# Fitting a Helical Minibinder to a UPF0102 Protein

The target is UPF0102 protein A2Z10_02540, from Candidatus Azambacteria. Its binding site spans one face of a helix, the neighbouring strands and loops, and a largely hydrophobic C-terminal tail.

Target sequence: MITQKRELGNDGEERAAQYLIAKGYSIVARNWATKFGEIDIIAKKSDGAYVFVEVKTIRSGGFIRPEENITPQKLQRFLRTVEIYLRAERVSDSTPWQIDAITITIDTGGVCDIRHWENINIF

The binder has 64 residues in three helices and their loops, and starts as: MTPQEKEVIDALLDAMLAALALIDAGGDDPEKKRNYRAAKRNFLSVLETYGFTLDDVRRIVRRQ

In silico complex, binder last:
Amino acid sequence: MITQKRELGNDGEERAAQYLIAKGYSIVARNWATKFGEIDIIAKKSDGAYVFVEVKTIRSGGFIRPEENITPQKLQRFLRTVEIYLRAERVSDSTPWQIDAITITIDTGGVCDIRHWENINIF
Amino acid sequence: MTPQEKEVIDALLDAMLAALALIDAGGDDPEKKRNYRAAKRNFLSVLETYGFTLDDVRRIVRRQ
Repeated sequence: MITQKRELGNDGEERAAQYLIAKGYSIVARNWATKFGEIDIIAKKSDGAYVFVEVKTIRSGGFIRPEENITPQKLQRFLRTVEIYLRAERVSDSTPWQIDAITITIDTGGVCDIRHWENINIF
Repeated sequence: MTPQEKEVIDALLDAMLAALALIDAGGDDPEKKRNYRAAKRNFLSVLETYGFTLDDVRRIVRRQ
């Protein structure tokens, strides 16, 4: 049986995936992992651009604890994982891609807020 | 990787970390907004200084 923490995280990621589908994205992969890191959701926009999504789950009334902050090293490993995916799937160098974040806020009644932050990679 | 390309990557990472810090604070923290805007300006300034396009950045990232 999955622990309560893992079950809650899976629900948040599922809600993020449904949110993206409702916006017209298609889901290509979830929890795509290498020995360097993991990408929570890989999606495609209708124009064919890839979107690599980090999902963050927050309890209502809380904040992200300091040990959960992304370090430069963790961010660099995430970028490397994106590069590995693009190479493994033979995605053309001309195909656009971006990195997004989705925050899922959960209270005792379930998901109470979803926010989507597009193009945090800037390029 | 050239020293110029390394400077581009370091500036990019700083800007992305600032974006994530702003996001983690809910997107409305005025100090984190200022930090993100400053880091983004610095990243774009580094690109202009060395004549890199955003497509060049994509290429550099894919080479790591």

All structures and effects on binding described here are a computational model's estimates, not measurements. Each mutant is built on, and compared with, the template, meaning the best design so far. Mutations always refer to the binder.

## The rim and the third helix

The first mutant combines A21R and Q64L. Binder Ala21, in helix 1, has no steady partner, while the terminal Gln64 grazes target Arg80. Once both mutations are made, the predicted interaction is strengthened, and this mutant becomes the template. Leu64 rests against target Leu79 and hydrogen-bonds through its backbone to Arg80, while Arg21 only brushes target Ile70. The new hydrophobic contact is a plausible cause, but neither mutation is tested alone.

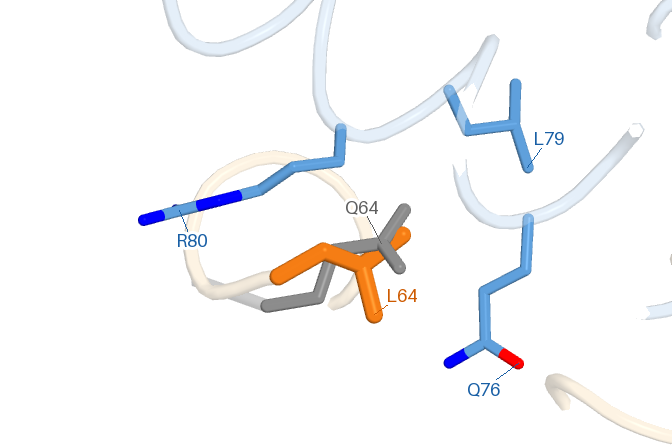
Q64L beside target Gln76, Leu79 and Arg80, with the old side chain gray, the new one orange and target residues blue. Throughout, dashed lines are the polar contacts of just the one model drawn; the text counts only contacts that most of the models share.

V57A shortens a helix 3 side chain that lies against target Phe123. Modelled engagement improves, and the mutation is carried forward. Ala57 still meets the ring, while binder Leu12 gains contact with target Asn121 and binder Arg62 with target Trp97. Removing a β-branched residue may let the helix settle more comfortably.

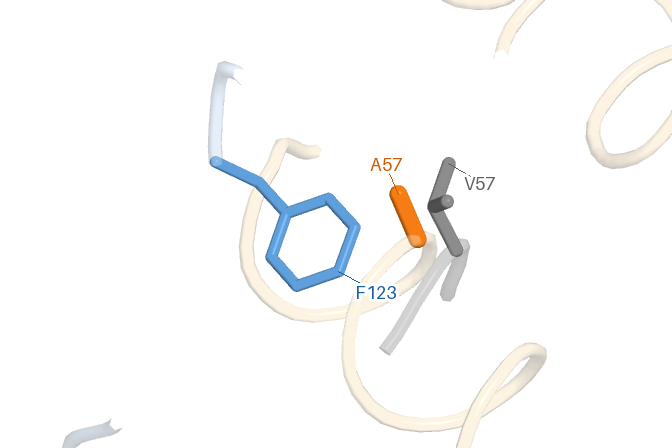
V57A beside target Phe123.

## Between the target's tail and helix

L12W enlarges a helix 1 residue that contacts target Asn121 and Phe123. In this mutant the predicted interaction is weakened, so the template stands. Trp12 keeps those partners, reaches target Leu79 and hydrogen-bonds to the Asn121 backbone. Other helix 1 contacts appear too, but binder Ala57 loses Phe123. The bulky indole may disturb how the helices share that ring.

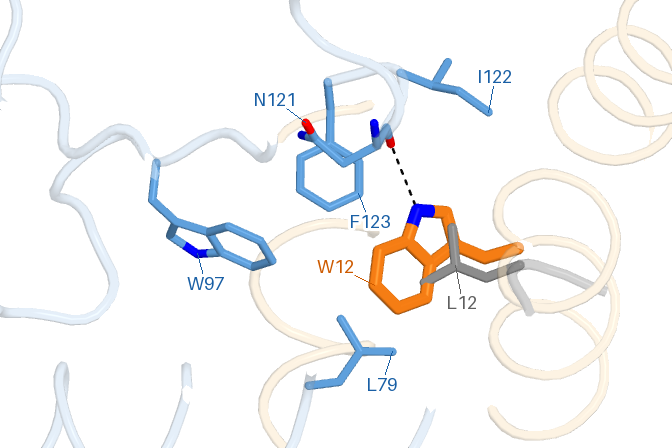
L12W among target Leu79, Trp97, Asn121, Ile122 and Phe123.

The next mutant pairs L12S with V61W. Binder Leu12 touches target Asn121 and Phe123, and binder Val61 touches target Trp97 and Phe123. With both changes, predicted binding is severely undermined, and they are discarded. No reliable bound arrangement emerges. Lost hydrophobic surface at position 12, crowding at 61, or both could be responsible.

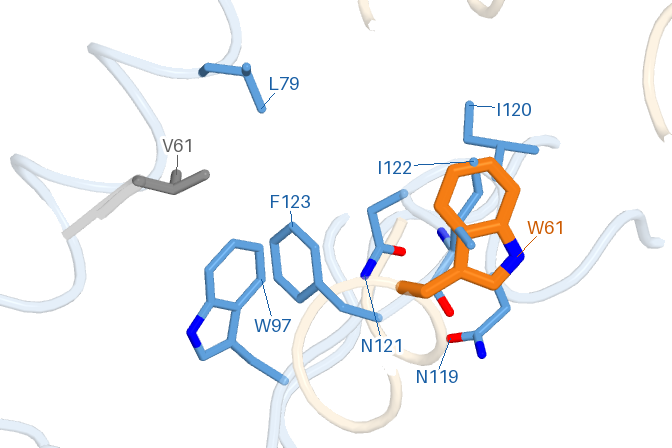
V61W laid onto the template's pose, with target Leu79, Trp97 and Asn119 through Phe123.

L13I reshapes a helix 1 side chain resting on target Leu75 and Gln76. Computed engagement improves, and Ile13 joins the template. It retains those neighbours and adds target Pro72 and Leu79, although binder Arg62 loses target Trp97. Isoleucine is the same size as leucine, so its branching probably fits this helical face better.

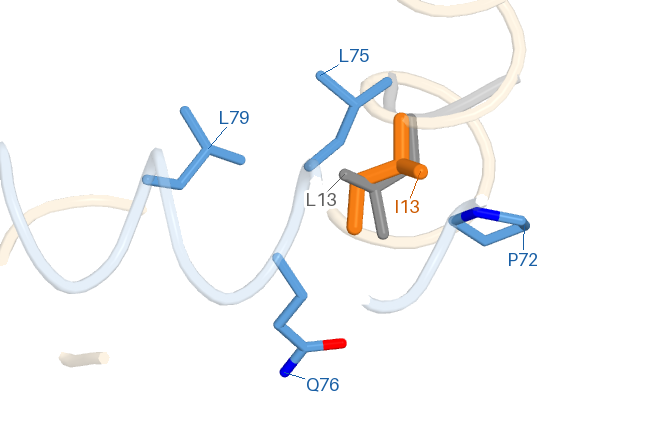
L13I against target Pro72, Leu75, Gln76 and Leu79.

L12Q puts an amide where leucine meets target Asn121 and Phe123. The predicted interaction is greatly weakened, and Leu12 stays. The binder can no longer be placed with confidence. Since glutamine is close to leucine in size, the likely problem is polarity beside the aromatic ring.

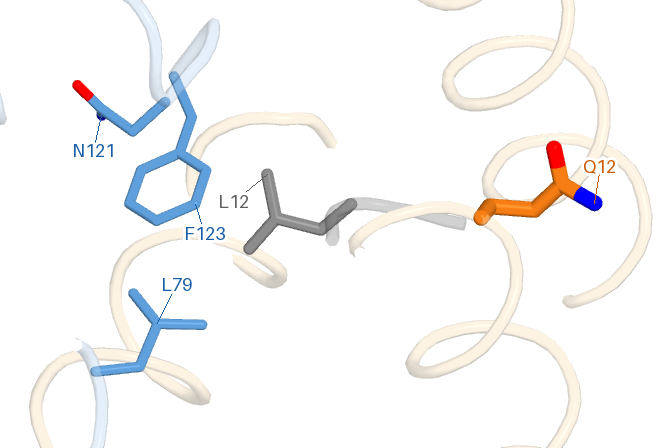
L12Q laid onto the template's pose, near target Leu79, Asn121 and Phe123.

## Along the first helix and its loop

D28E lengthens an acidic loop residue that only skims target Arg115. Once it is made, the modelled interaction is essentially preserved, and the template is unchanged. Glu28 forms a salt bridge with Arg115, but the cost of ordering a flexible side chain and displacing water may cancel the gain.

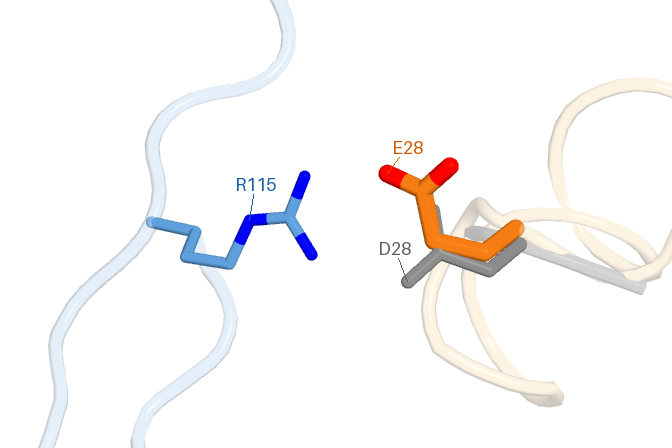
D28E beside target Arg115.

L17A trims a helix 1 leucine that covers target Ile70, Thr71, Pro72 and Leu75. Predicted engagement is comparable to that of the template, which keeps leucine. Ala17 makes only faint contact with target Ile70 and Leu75. The contacts do not explain why losing this packing costs so little.

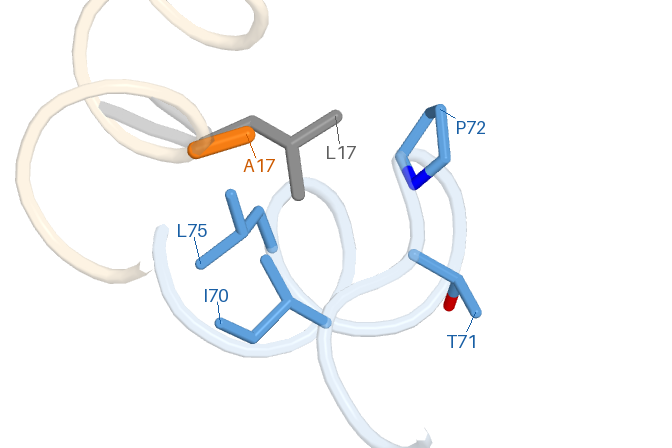
L17A facing target Ile70, Thr71, Pro72 and Leu75.

A15V adds bulk to a helix 1 residue that grazes target Ile122. In this mutant the expected interaction is about the same, and valine is not adopted. Val15 merely brushes target Ile120 and Ile122. Binder Leu12 gains target Leu79, while binder Met16 and Val61 lose target Asn121 and Phe123, respectively. These shifts may offset one another.

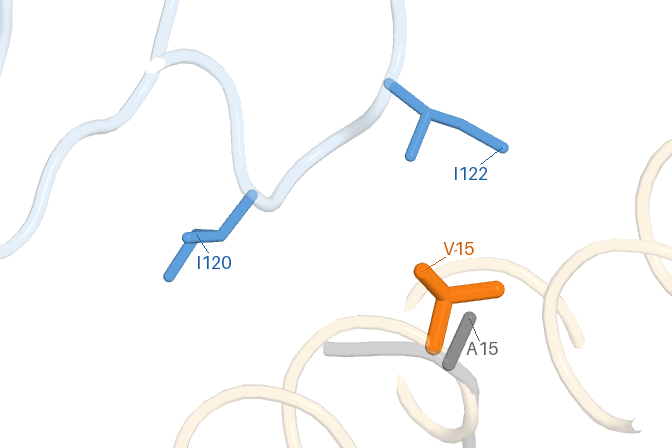
A15V near target Ile120 and Ile122.

M16W replaces a helix 1 methionine nestled among target Leu75, Leu79, Ile99 and Asn121. With this mutation, predicted binding is sharply undermined, so Met16 remains. Trp16 reaches target Phe78 and Ile120 but leaves Asn121. Elsewhere, packing is lost between binder Asp24 and target Lys56, and between binder Val61 and target Phe123. The rigid ring probably displaces the binder where flexible methionine can adapt.

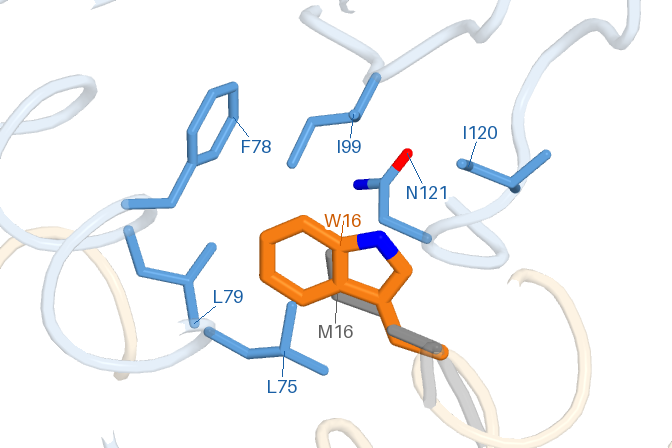
M16W among target Leu75, Phe78, Leu79, Ile99, Ile120 and Asn121.

## Outlying positions and the contact face

K6R and V46T alter residues in helices 1 and 2, neither in steady contact with the target. Modelled engagement is comparable to the template's, and neither is kept. Arg6 and Thr46 also lack lasting partners, which probably explains the indifference.

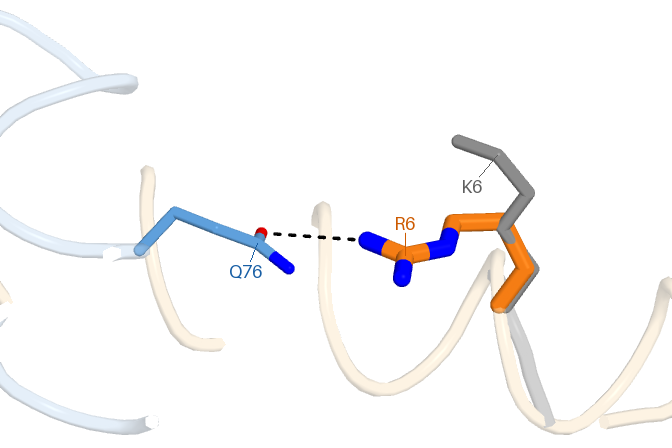
K6R, from the mutant that also carries V46T, with target Gln76.

K6R is next combined with L12Q, changing both the unengaged lysine and the leucine against target Asn121 and Phe123. The predicted interaction is much weaker, and the pair is dropped. No dependable complex is obtained, as with L12Q alone, so glutamine is the likely cause.

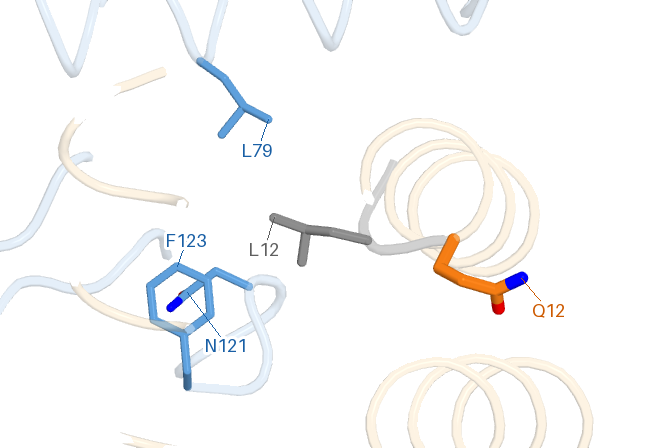
L12Q, from the mutant that also carries K6R, overlaid on the template's pose by target Leu79, Asn121 and Phe123.

K6R alone exchanges one positive side chain, which has no regular partner, for another. Once it is made, computed binding is preserved, and the template stands. Arg6 again makes no lasting contact, supporting the inference that it is a bystander in the preceding pair.

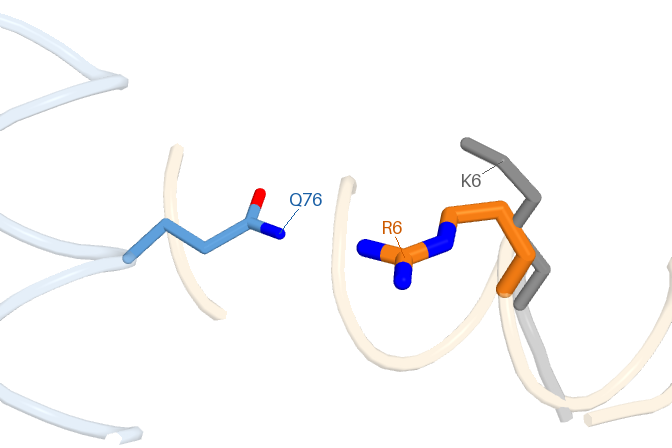
K6R shown with target Gln76.

L12Q and L17A together replace the leucines that contact the target's tail and its Ile70 to Leu75 stretch, respectively. Predicted engagement falls far below the template's, and both leucines stay. The binder's placement is uncertain. Because L17A alone is tolerated, the loss again points to position 12.

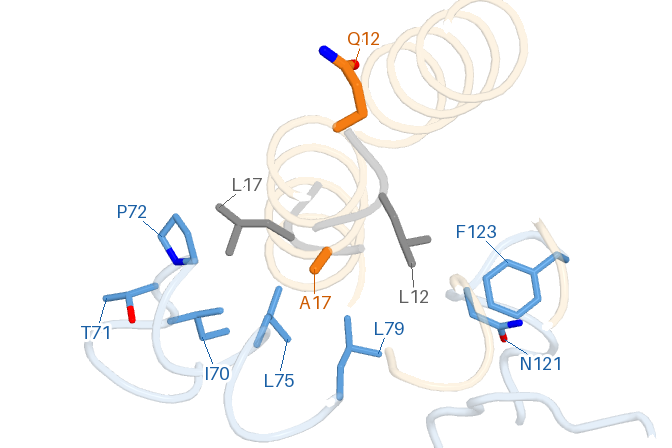
L17A and L12Q overlaid on the template's pose, with target Ile70, Thr71, Pro72, Leu75, Leu79, Asn121 and Phe123.

Another mutant joins L12Q to D28E, altering the leucine on target Asn121 and Phe123 and the aspartate near target Arg115. Its modelled interaction is greatly weakened, and it is set aside. There is no trustworthy pose to inspect, but a possible peripheral salt bridge apparently cannot replace the leucine's packing.

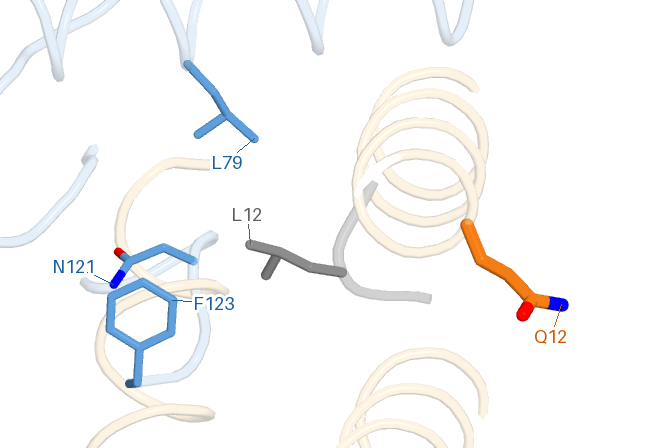
L12Q, from the mutant that also carries D28E, overlaid on the template's pose by target Leu79, Asn121 and Phe123.

## The third helix against the tail

A57M lengthens the helix 3 alanine that touches target Phe123. With this mutation, predicted binding is about unchanged, and Ala57 is retained. Met57 still contacts the ring, binder Arg62 gains packing against target Asp93, and binder Ala19 loses target Ile120. Since methionine is tolerated, valine's drawback is more likely its branching or lower helix propensity than its size.

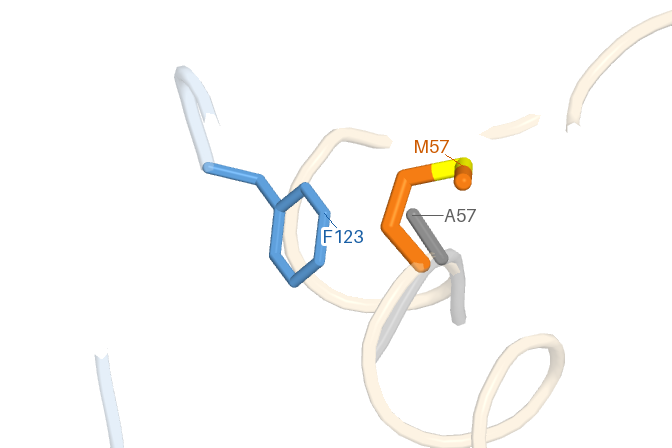
A57M beside target Phe123.

## The interface as a whole

The best design carries L13I, A21R, V57A and Q64L. It has a confidently modelled interface and is predicted to bind far better than the starting design.

Final sequence: MTPQEKEVIDALIDAMLAALRLIDAGGDDPEKKRNYRAAKRNFLSVLETYGFTLDDARRIVRRL

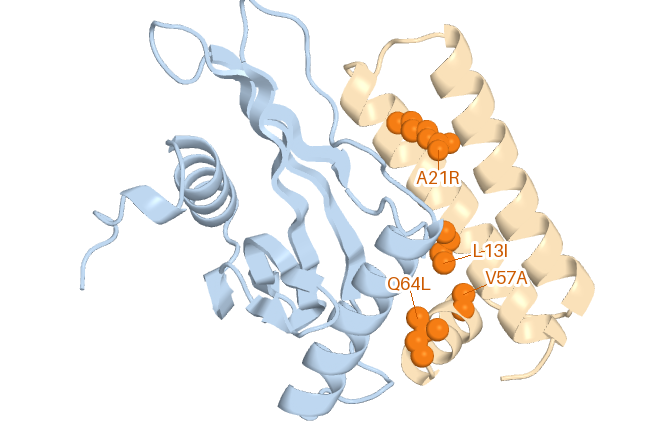
The final complex, with the target pale blue, the binder pale orange and side chains that differ from the start as orange spheres.

The predictions favor a closely fitted hydrophobic face. Binder Leu12, Leu54, Ala57, Arg58 and Val61 surround target Phe123. Of the residues tried, leucine serves best at position 12, and alanine or methionine is preferred to valine at 57. Against the target's helix, the favored residues are isoleucine at 13 and flexible methionine at 16. Leu64 may help, though its benefit is seen only together with Arg21.

Polar contacts border this face, including salt bridges from binder Asp24 to target Lys56 and from binder Arg62 to target Asp93, but their importance is untested. The changes tried at binder positions 6, 15, 17, 28 and 46 make little predicted difference. The predictions argue against a polar residue at 12, tryptophan at 12 or 16, and the combination of L12S with V61W.